# Mutations at the interface between a minibinder and FlbD

The target was the flagellar protein FlbD, or possibly one domain of it, and the binder was a helical minibinder of 90 residues.

Target sequence: MLPAHFIALMITLTHFNNRSFLLNPFLIEQVESLPDTTITLTNGKKLIVKESPEEVGRIMTAFLNKITLISGLAAEEGVHRCSKAEQ

Starting binder sequence: DNFAPNSLLGMAARASGDAKMVEELRKDLEDLEDLVFEAMEASPKEKRRIARKLNRYERKFRRIRRRNPGLAILAVNLLLMVEGVRRAMQ

Predicted complex (target, then binder):
Amino acid sequence: MLPAHFIALMITLTHFNNRSFLLNPFLIEQVESLPDTTITLTNGKKLIVKESPEEVGRIMTAFLNKITLISGLAAEEGVHRCSKAEQ
Amino acid sequence: DNFAPNSLLGMAARASGDAKMVEELRKDLEDLEDLVFEAMEASPKEKRRIARKLNRYERKFRRIRRRNPGLAILAVNLLLMVEGVRRAMQ
Repeated sequence: MLPAHFIALMITLTHFNNRSFLLNPFLIEQVESLPDTTITLTNGKKLIVKESPEEVGRIMTAFLNKITLISGLAAEEGVHRCSKAEQ
Repeated sequence: DNFAPNSLLGMAARASGDAKMVEELRKDLEDLEDLVFEAMEASPKEKRRIARKLNRYERKFRRIRRRNPGLAILAVNLLLMVEGVRRAMQ
């Protein structure tokens, strides 16, 4: 059970067929309205989602806030536990 | 840099000043996504090979997280992907 880690790993979006799917936001290259929201991934794949570009932006901001918090906590633990591993 | 200005990878490149490292980490992220699927079908011998590769990734990403604050968020996401591949092998 690692809910915080999984939340920080992916975002959830809704395909036009109403099925939810998970996506790693670091793979998002571009979000456009054409007129439906179209997400272009770094590998060139395009996804059409029901969320508006503004909703995607809010979802990505929430993702950044959560992973930034986790990154700060993980860095503090890493310093205490990994003193002998890197030098 | 080669990243779209508003993408998360583009922001990481600017925050770290190291677009080459971000491009390397992007390739690692894509490799880890592929490894999830390989891990689901892996034989015991293949699982040991994948596990050694994941150990190398984990050491790399922990070092990057510690050394480069501008890459810490990306490094944490990559470490979570490593854990995801491990779970797929269980």

The site on FlbD comprised an N-terminal region around H5 and L9, a central segment from N24 to E29, the loop residue T42, and a helical stretch from M60 to S71. Much of this surface was hydrophobic. All structures and binding effects described here were predicted by a model, and none was observed in an experiment.

Each variant carried mutations in the binder and was compared with the baseline, meaning the best design up to that point.

## Helices 1 and 4 of the binder

L8->V + R67->N was predicted to impair binding severely. In helix 1, L8 had rested against target P25, F26, M60, F63 and L64, whereas R67 in helix 3 had no stable contact. The model could not place the variant reliably on the target. Valine may have been too short to fill the hydrophobic patch, although its effect was not separated from that of R67->N. The starting design remained the baseline.

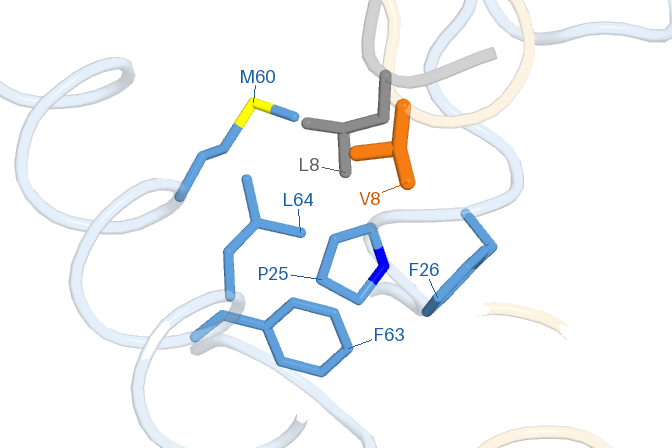
L8->V beside target P25, F26, M60, F63 and L64, with the old side chain in gray, the new one in orange and target residues in blue. Each close-up shows one of several predicted models, with close polar atoms joined by dashes; the discussion ignores those that don't recur across predictions.

With L80->R, the modelled interface deteriorated. This helix 4 leucine had lain against target H5, A8 and L9, and arginine kept H5 and L9 but lost A8. A charged group was probably a poor match for this largely nonpolar surface, and the leucine was retained.

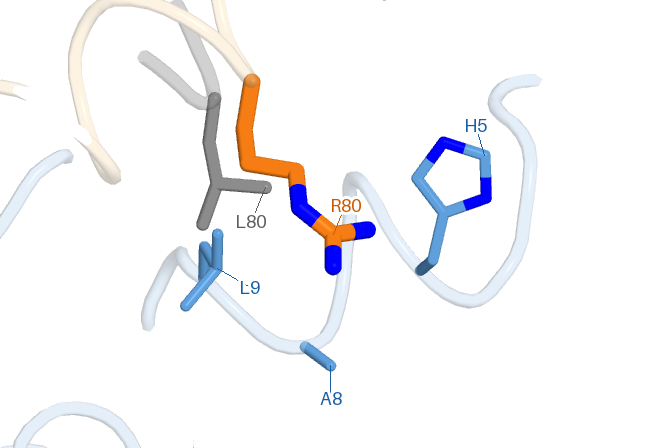
L80->R with target H5, A8 and L9.

D1->S + R87->E left predicted binding about the same. Binder position 1, in a loop, had no lasting contact with either side chain. In helix 4, R87 had also been unengaged, but glutamate touched target P3 and A4 and formed hydrogen bonds to the H5 side chain and the backbone of A4 and H5. Binder V36 and F37 also gained contacts near the target's N-terminus, while N77 lost its hydrogen bond to the backbone of target L9. That loss may have offset the gains. Neither mutation was kept.

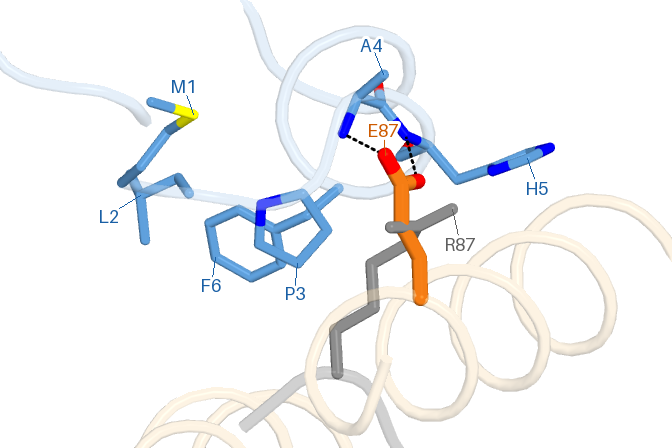
R87->E beside target residues M1 through F6.

## Helix 2 and the surrounding binding face

The variant S7->Q + R26->L + E33->D + V76->L was far less likely to bind, by the model. In the baseline, loop residue S7 met target E29, and helix 2 placed R26 against target T42 and E33 in light contact with N24 and L27. V76, in helix 4, lay against target I67 and S71. No dependable binding geometry emerged for the variant, so the loss could not be traced to one mutation, and all were discarded.

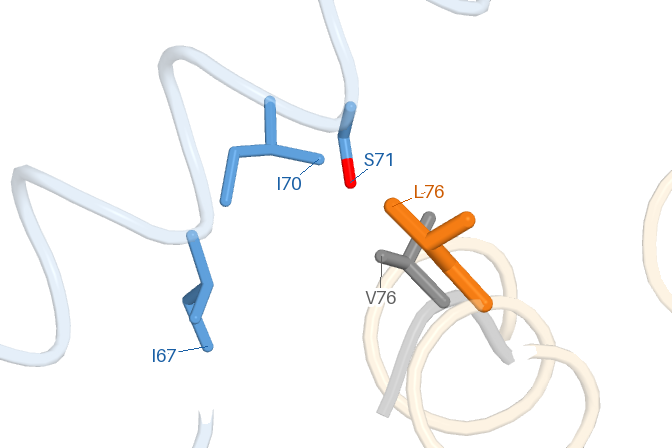
V76->L with target I67, I70 and S71.

R26->V + R63->A was predicted to impair binding. The shorter valine only grazed target L27 and T42, and binder position 63, in helix 3, had no consistent contact before or after. Binder V36 and M40 gained contacts with target F6 and M1, but helix 4 loosened: I73 lost target F26, V76 lost I67, and N77 lost its bond to the L9 backbone. This pattern suggested an unfavorable shift of the binder, though neither mutation was tested alone. The baseline was unchanged.

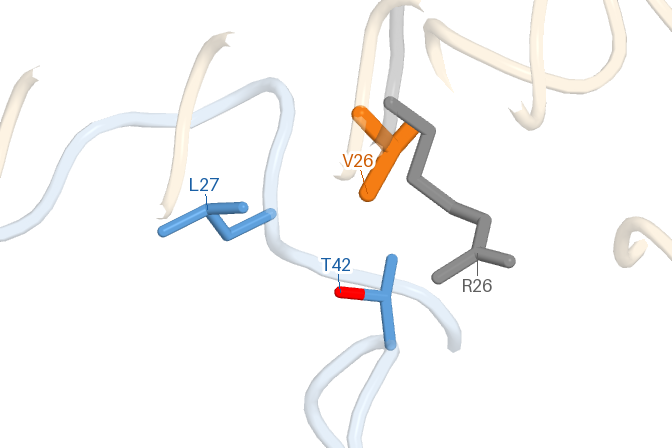
R26->V with target L27 and T42.

The modelled interface deteriorated sharply with L9->I + L29->V + A72->D + L80->R. Binder L9 in helix 1 had contacted target F26, and L29 in helix 2 had contacted N24 and L27. In helix 4, A72 had brushed target S71, and L80 had covered H5, A8 and L9. The variant's position on the target was uncertain, and it was dropped. L80->R had already been unfavorable alone, and reshaping the other leucines or adding a charge at position 72 may have compounded the damage.

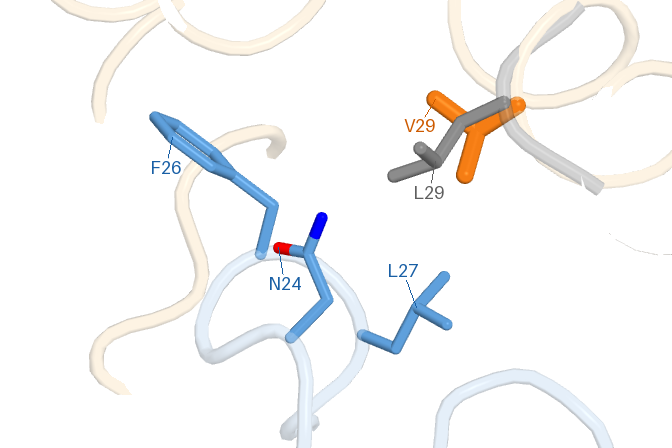
L29->V with target N24, F26 and L27, with the variant overlaid on the earlier design's pose.

M11->G + M81->I made the design much less likely to bind, by the model. M11 in helix 1 had made only glancing contact with target L64, while M81 in helix 4 had leaned on target L9. The variant gave no trustworthy complex and was set aside. Glycine can destabilize a helix, and branched isoleucine lacks the reach and flexibility of methionine, so either mutation could have contributed.

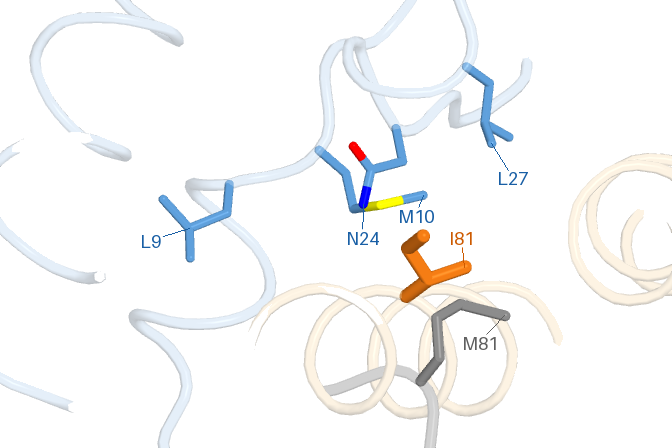
M81->I with target L9, M10, N24 and L27.

For S7->R + M11->G + R26->N + V76->M, the model predicted greatly impaired binding. The original side chains had met target E29, L64 (lightly), T42, and I67 and S71, respectively. Their replacements could not be assessed because the binder found no reliable placement, and the baseline stood. Both variants containing M11->G fared very poorly, which was consistent with a weakened helix 1 but did not establish it.

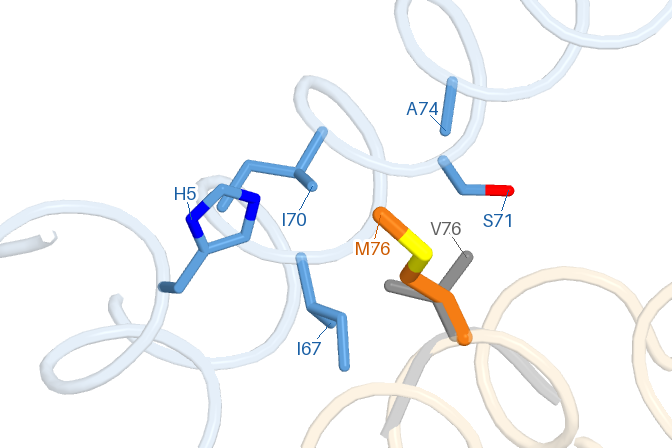
V76->M near target I67, I70 and S71, with the variant superimposed on the earlier design's pose.

## Helix 4 and the binder's N-terminal loop

With A4->K + N77->W, the modelled interface improved. In helix 4, N77 had touched target F26 and I67 and formed hydrogen bonds to N24 and the L9 backbone. Tryptophan kept the backbone bond and spread across target L9, N24, F26, F63 and I67, while binder E33 gained a hydrogen bond to N24. In the binder's loop, K4 contacted target Q30 in place of E29.

The indole ring plausibly suited this pocket because it combines a broad hydrophobic face with a hydrogen-bond donor, although this variant did not separate the mutations. Both entered the baseline.

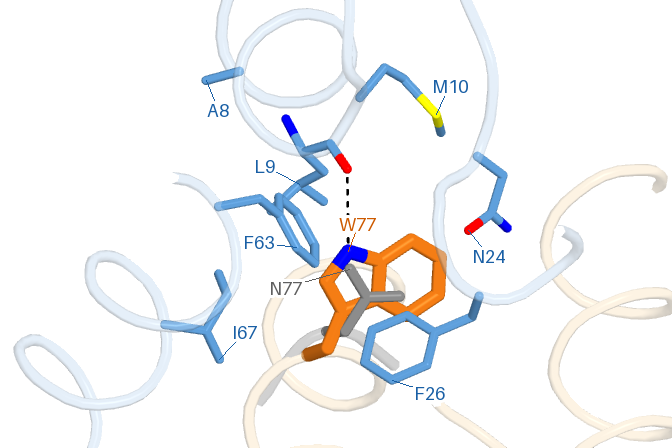
N77->W among target L9, N24, F26, F63 and I67.

R87->E, made alone on this baseline, was predicted to improve binding. Arginine had simply rested against target H5. Glutamate contacted target P3 and A4 and formed hydrogen bonds to H5 and the A4 backbone, while binder K4 moved from target Q30 to E29.

A carboxylate can accept hydrogen bonds from the exposed amides at the start of a helix, which may explain the gain. The same mutation had brought no benefit alongside D1->S in the starting design, so its value appeared to depend on the rest of the binder. E87 was carried forward.

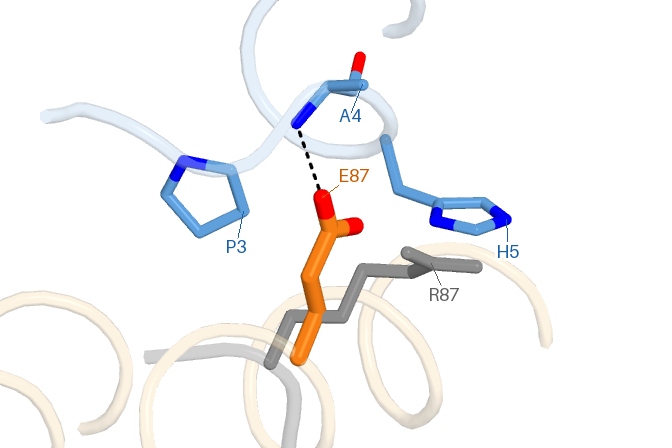
R87->E with target P3, A4 and H5.

The variant K4->A + M21->L + A72->R + G84->A was more likely to bind, by the model. The restored A4 kept the contact and backbone hydrogen bond with target E29, so these did not require lysine. Position 21 in helix 2 made no stable contact in either form.

In helix 4, R72 reached target S71 and formed a hydrogen bond where alanine had been unengaged, although binder R65 lost its bond to the S71 backbone. A84 sat against target H5 and F6, whereas glycine had only skimmed P3 and H5. The added contacts and the helical preference of alanine may both have helped, but no mutation was isolated. All four joined the baseline.

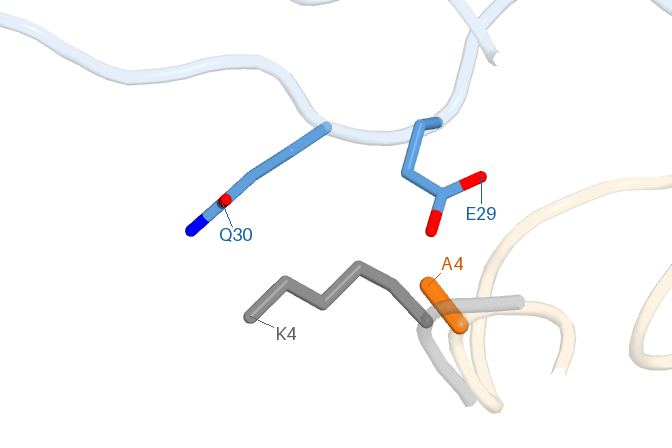
K4->A with target E29 and Q30.

## Helix 4 along the target's H5, L9 and F26

R72->K + W77->I + E83->S + E87->R caused a large deterioration in the modelled interface. K72 lost the hydrogen bond to target S71 and only brushed S71 and A75. I77 still touched target L9, F26 and I67, but gave up N24, F63 and the bond to the L9 backbone. S83 lost the contact that glutamate had made with target H5. R87 kept a hydrogen bond to H5 but none to the backbone of target A4 or H5. The penalty probably reflected several of these losses along helix 4, and the variant was not adopted.

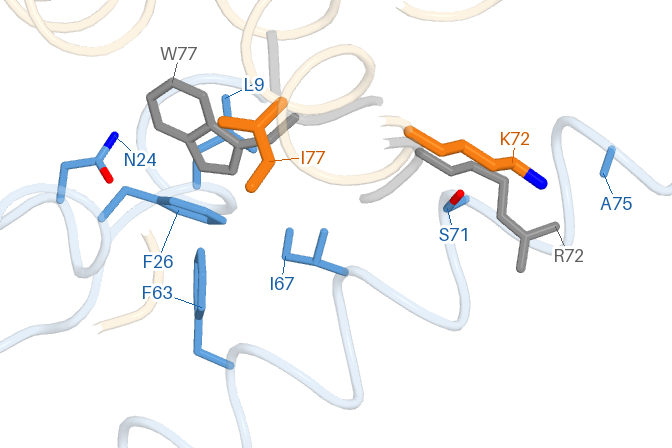
W77->I + R72->K with target L9, N24, F26, F63, I67, S71 and A75.

W77->I + E87->D was predicted to impair binding heavily. Isoleucine retained hydrophobic contact with target L9, F26, F63 and I67, but lost N24 and had no side-chain donor for the L9 backbone. Aspartate kept target P3 and the bond to the H5 side chain, yet no longer bonded to the backbone of A4 or H5. Preserving hydrophobicity and charge thus seemed insufficient without the backbone hydrogen bonds, though each mutation's share was unknown. The baseline kept W77 and E87.

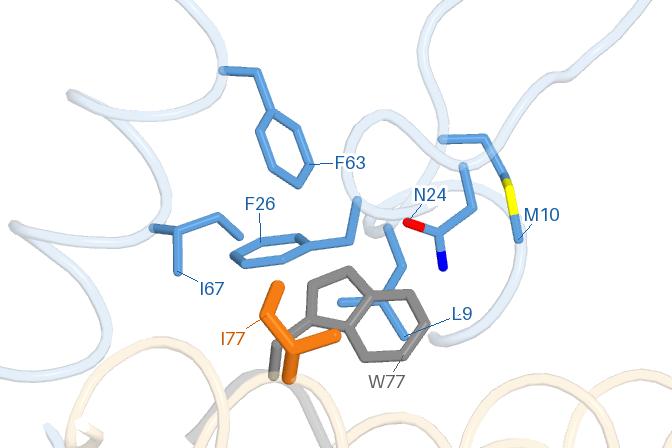
W77->I with target L9, M10, N24, F26, F63 and I67.

After L80->I, the design was about as likely to bind as before, by the model. Isoleucine preserved the leucine's contacts with target L9 and I70 and added H5. Elsewhere, binder A4 lost its backbone hydrogen bond to target E29, and binder E30 lost contact with L27. The position appeared to tolerate a different hydrophobic shape, but L80 stayed in the baseline.

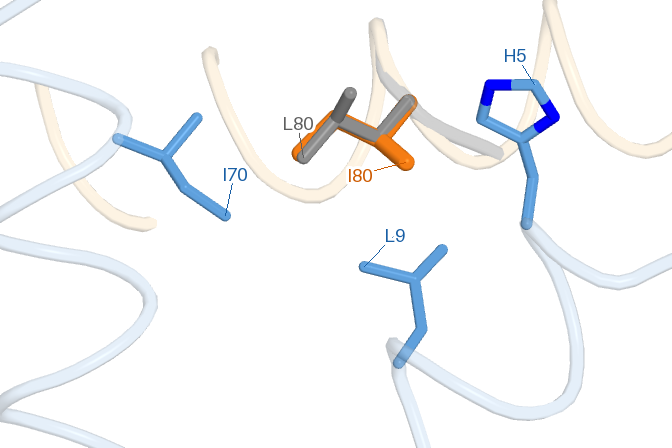
L80->I with target H5, L9 and I70.

The reversion W77->N was predicted to impair binding. Asparagine touched only target F26, losing the bond to the L9 backbone and the contacts with L9, N24, F63 and I67. Binder R72 also lost its hydrogen bond to target S71, and L80 parted from I70. This single mutation isolated the benefit of tryptophan and suggested that the ring helped seat neighboring parts of helix 4. W77 was retained.

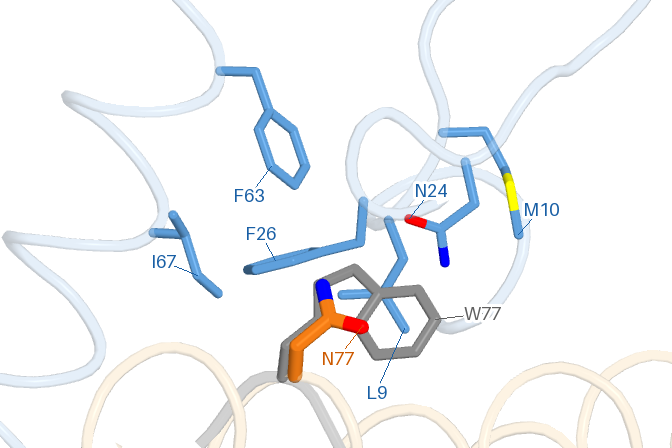
W77->N with target L9, M10, N24, F26, F63 and I67.

L80->M left the modelled interface essentially unchanged. Methionine lay against target L9 and I70 just as leucine had, and it was not carried forward. Together with the isoleucine and arginine variants, this suggested that nonpolar character mattered more than exact shape at binder position 80.

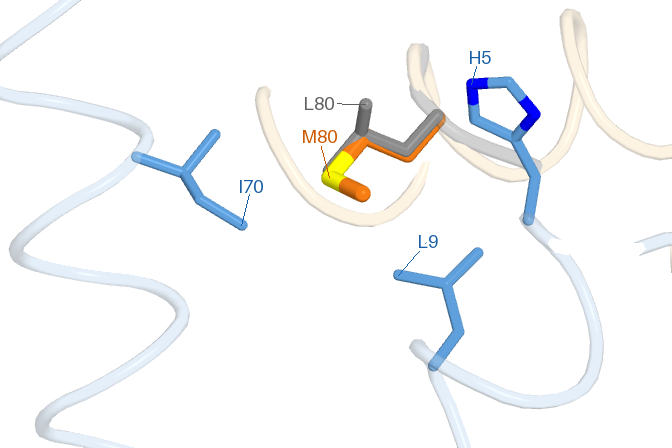
L80->M with target H5, L9 and I70.

## The interface as a whole

The best design differed from the start by M21->L + A72->R + N77->W + G84->A + R87->E. By the model, it was far more likely to bind than the starting design, and its interface was predicted with confidence.

Final binder sequence: DNFAPNSLLGMAARASGDAKLVEELRKDLEDLEDLVFEAMEASPKEKRRIARKLNRYERKFRRIRRRNPGLRILAVWLLLMVEAVREAMQ

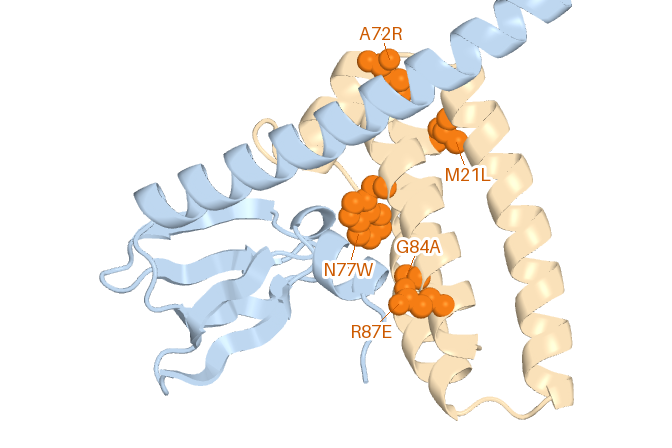
The final complex, with the target in pale blue, the binder in pale orange and side chains that differ from the start as orange spheres.

The predictions favored a binder whose helix 4 combined hydrophobic contact with hydrogen bonds to the target's backbone. The clearest preferences were for tryptophan at position 77, which filled the space among target L9, F26, F63 and I67 and bonded to the L9 backbone, and for glutamate at 87, which bonded to target A4 and H5 and helped once W77 was present. Binder position 80 accepted leucine, isoleucine or methionine. R72 against target S71 and A84 against H5 and F6 were favored only as part of a group.

Outside helix 4, the modelled interface included binder L8 in the patch around target F26 and F63, R26 at target T42, and E33 bonded to target N24. Binder V36, F37 and M40 covered the target's nonpolar N-terminus.

The predictions disfavored arginine at binder position 80 and a return to asparagine at 77. They also argued against isoleucine at 77 or 81, aspartate at 87, glycine at 11, and shorter side chains at 8, 26 or 29, although the evidence for these came only from combined mutations.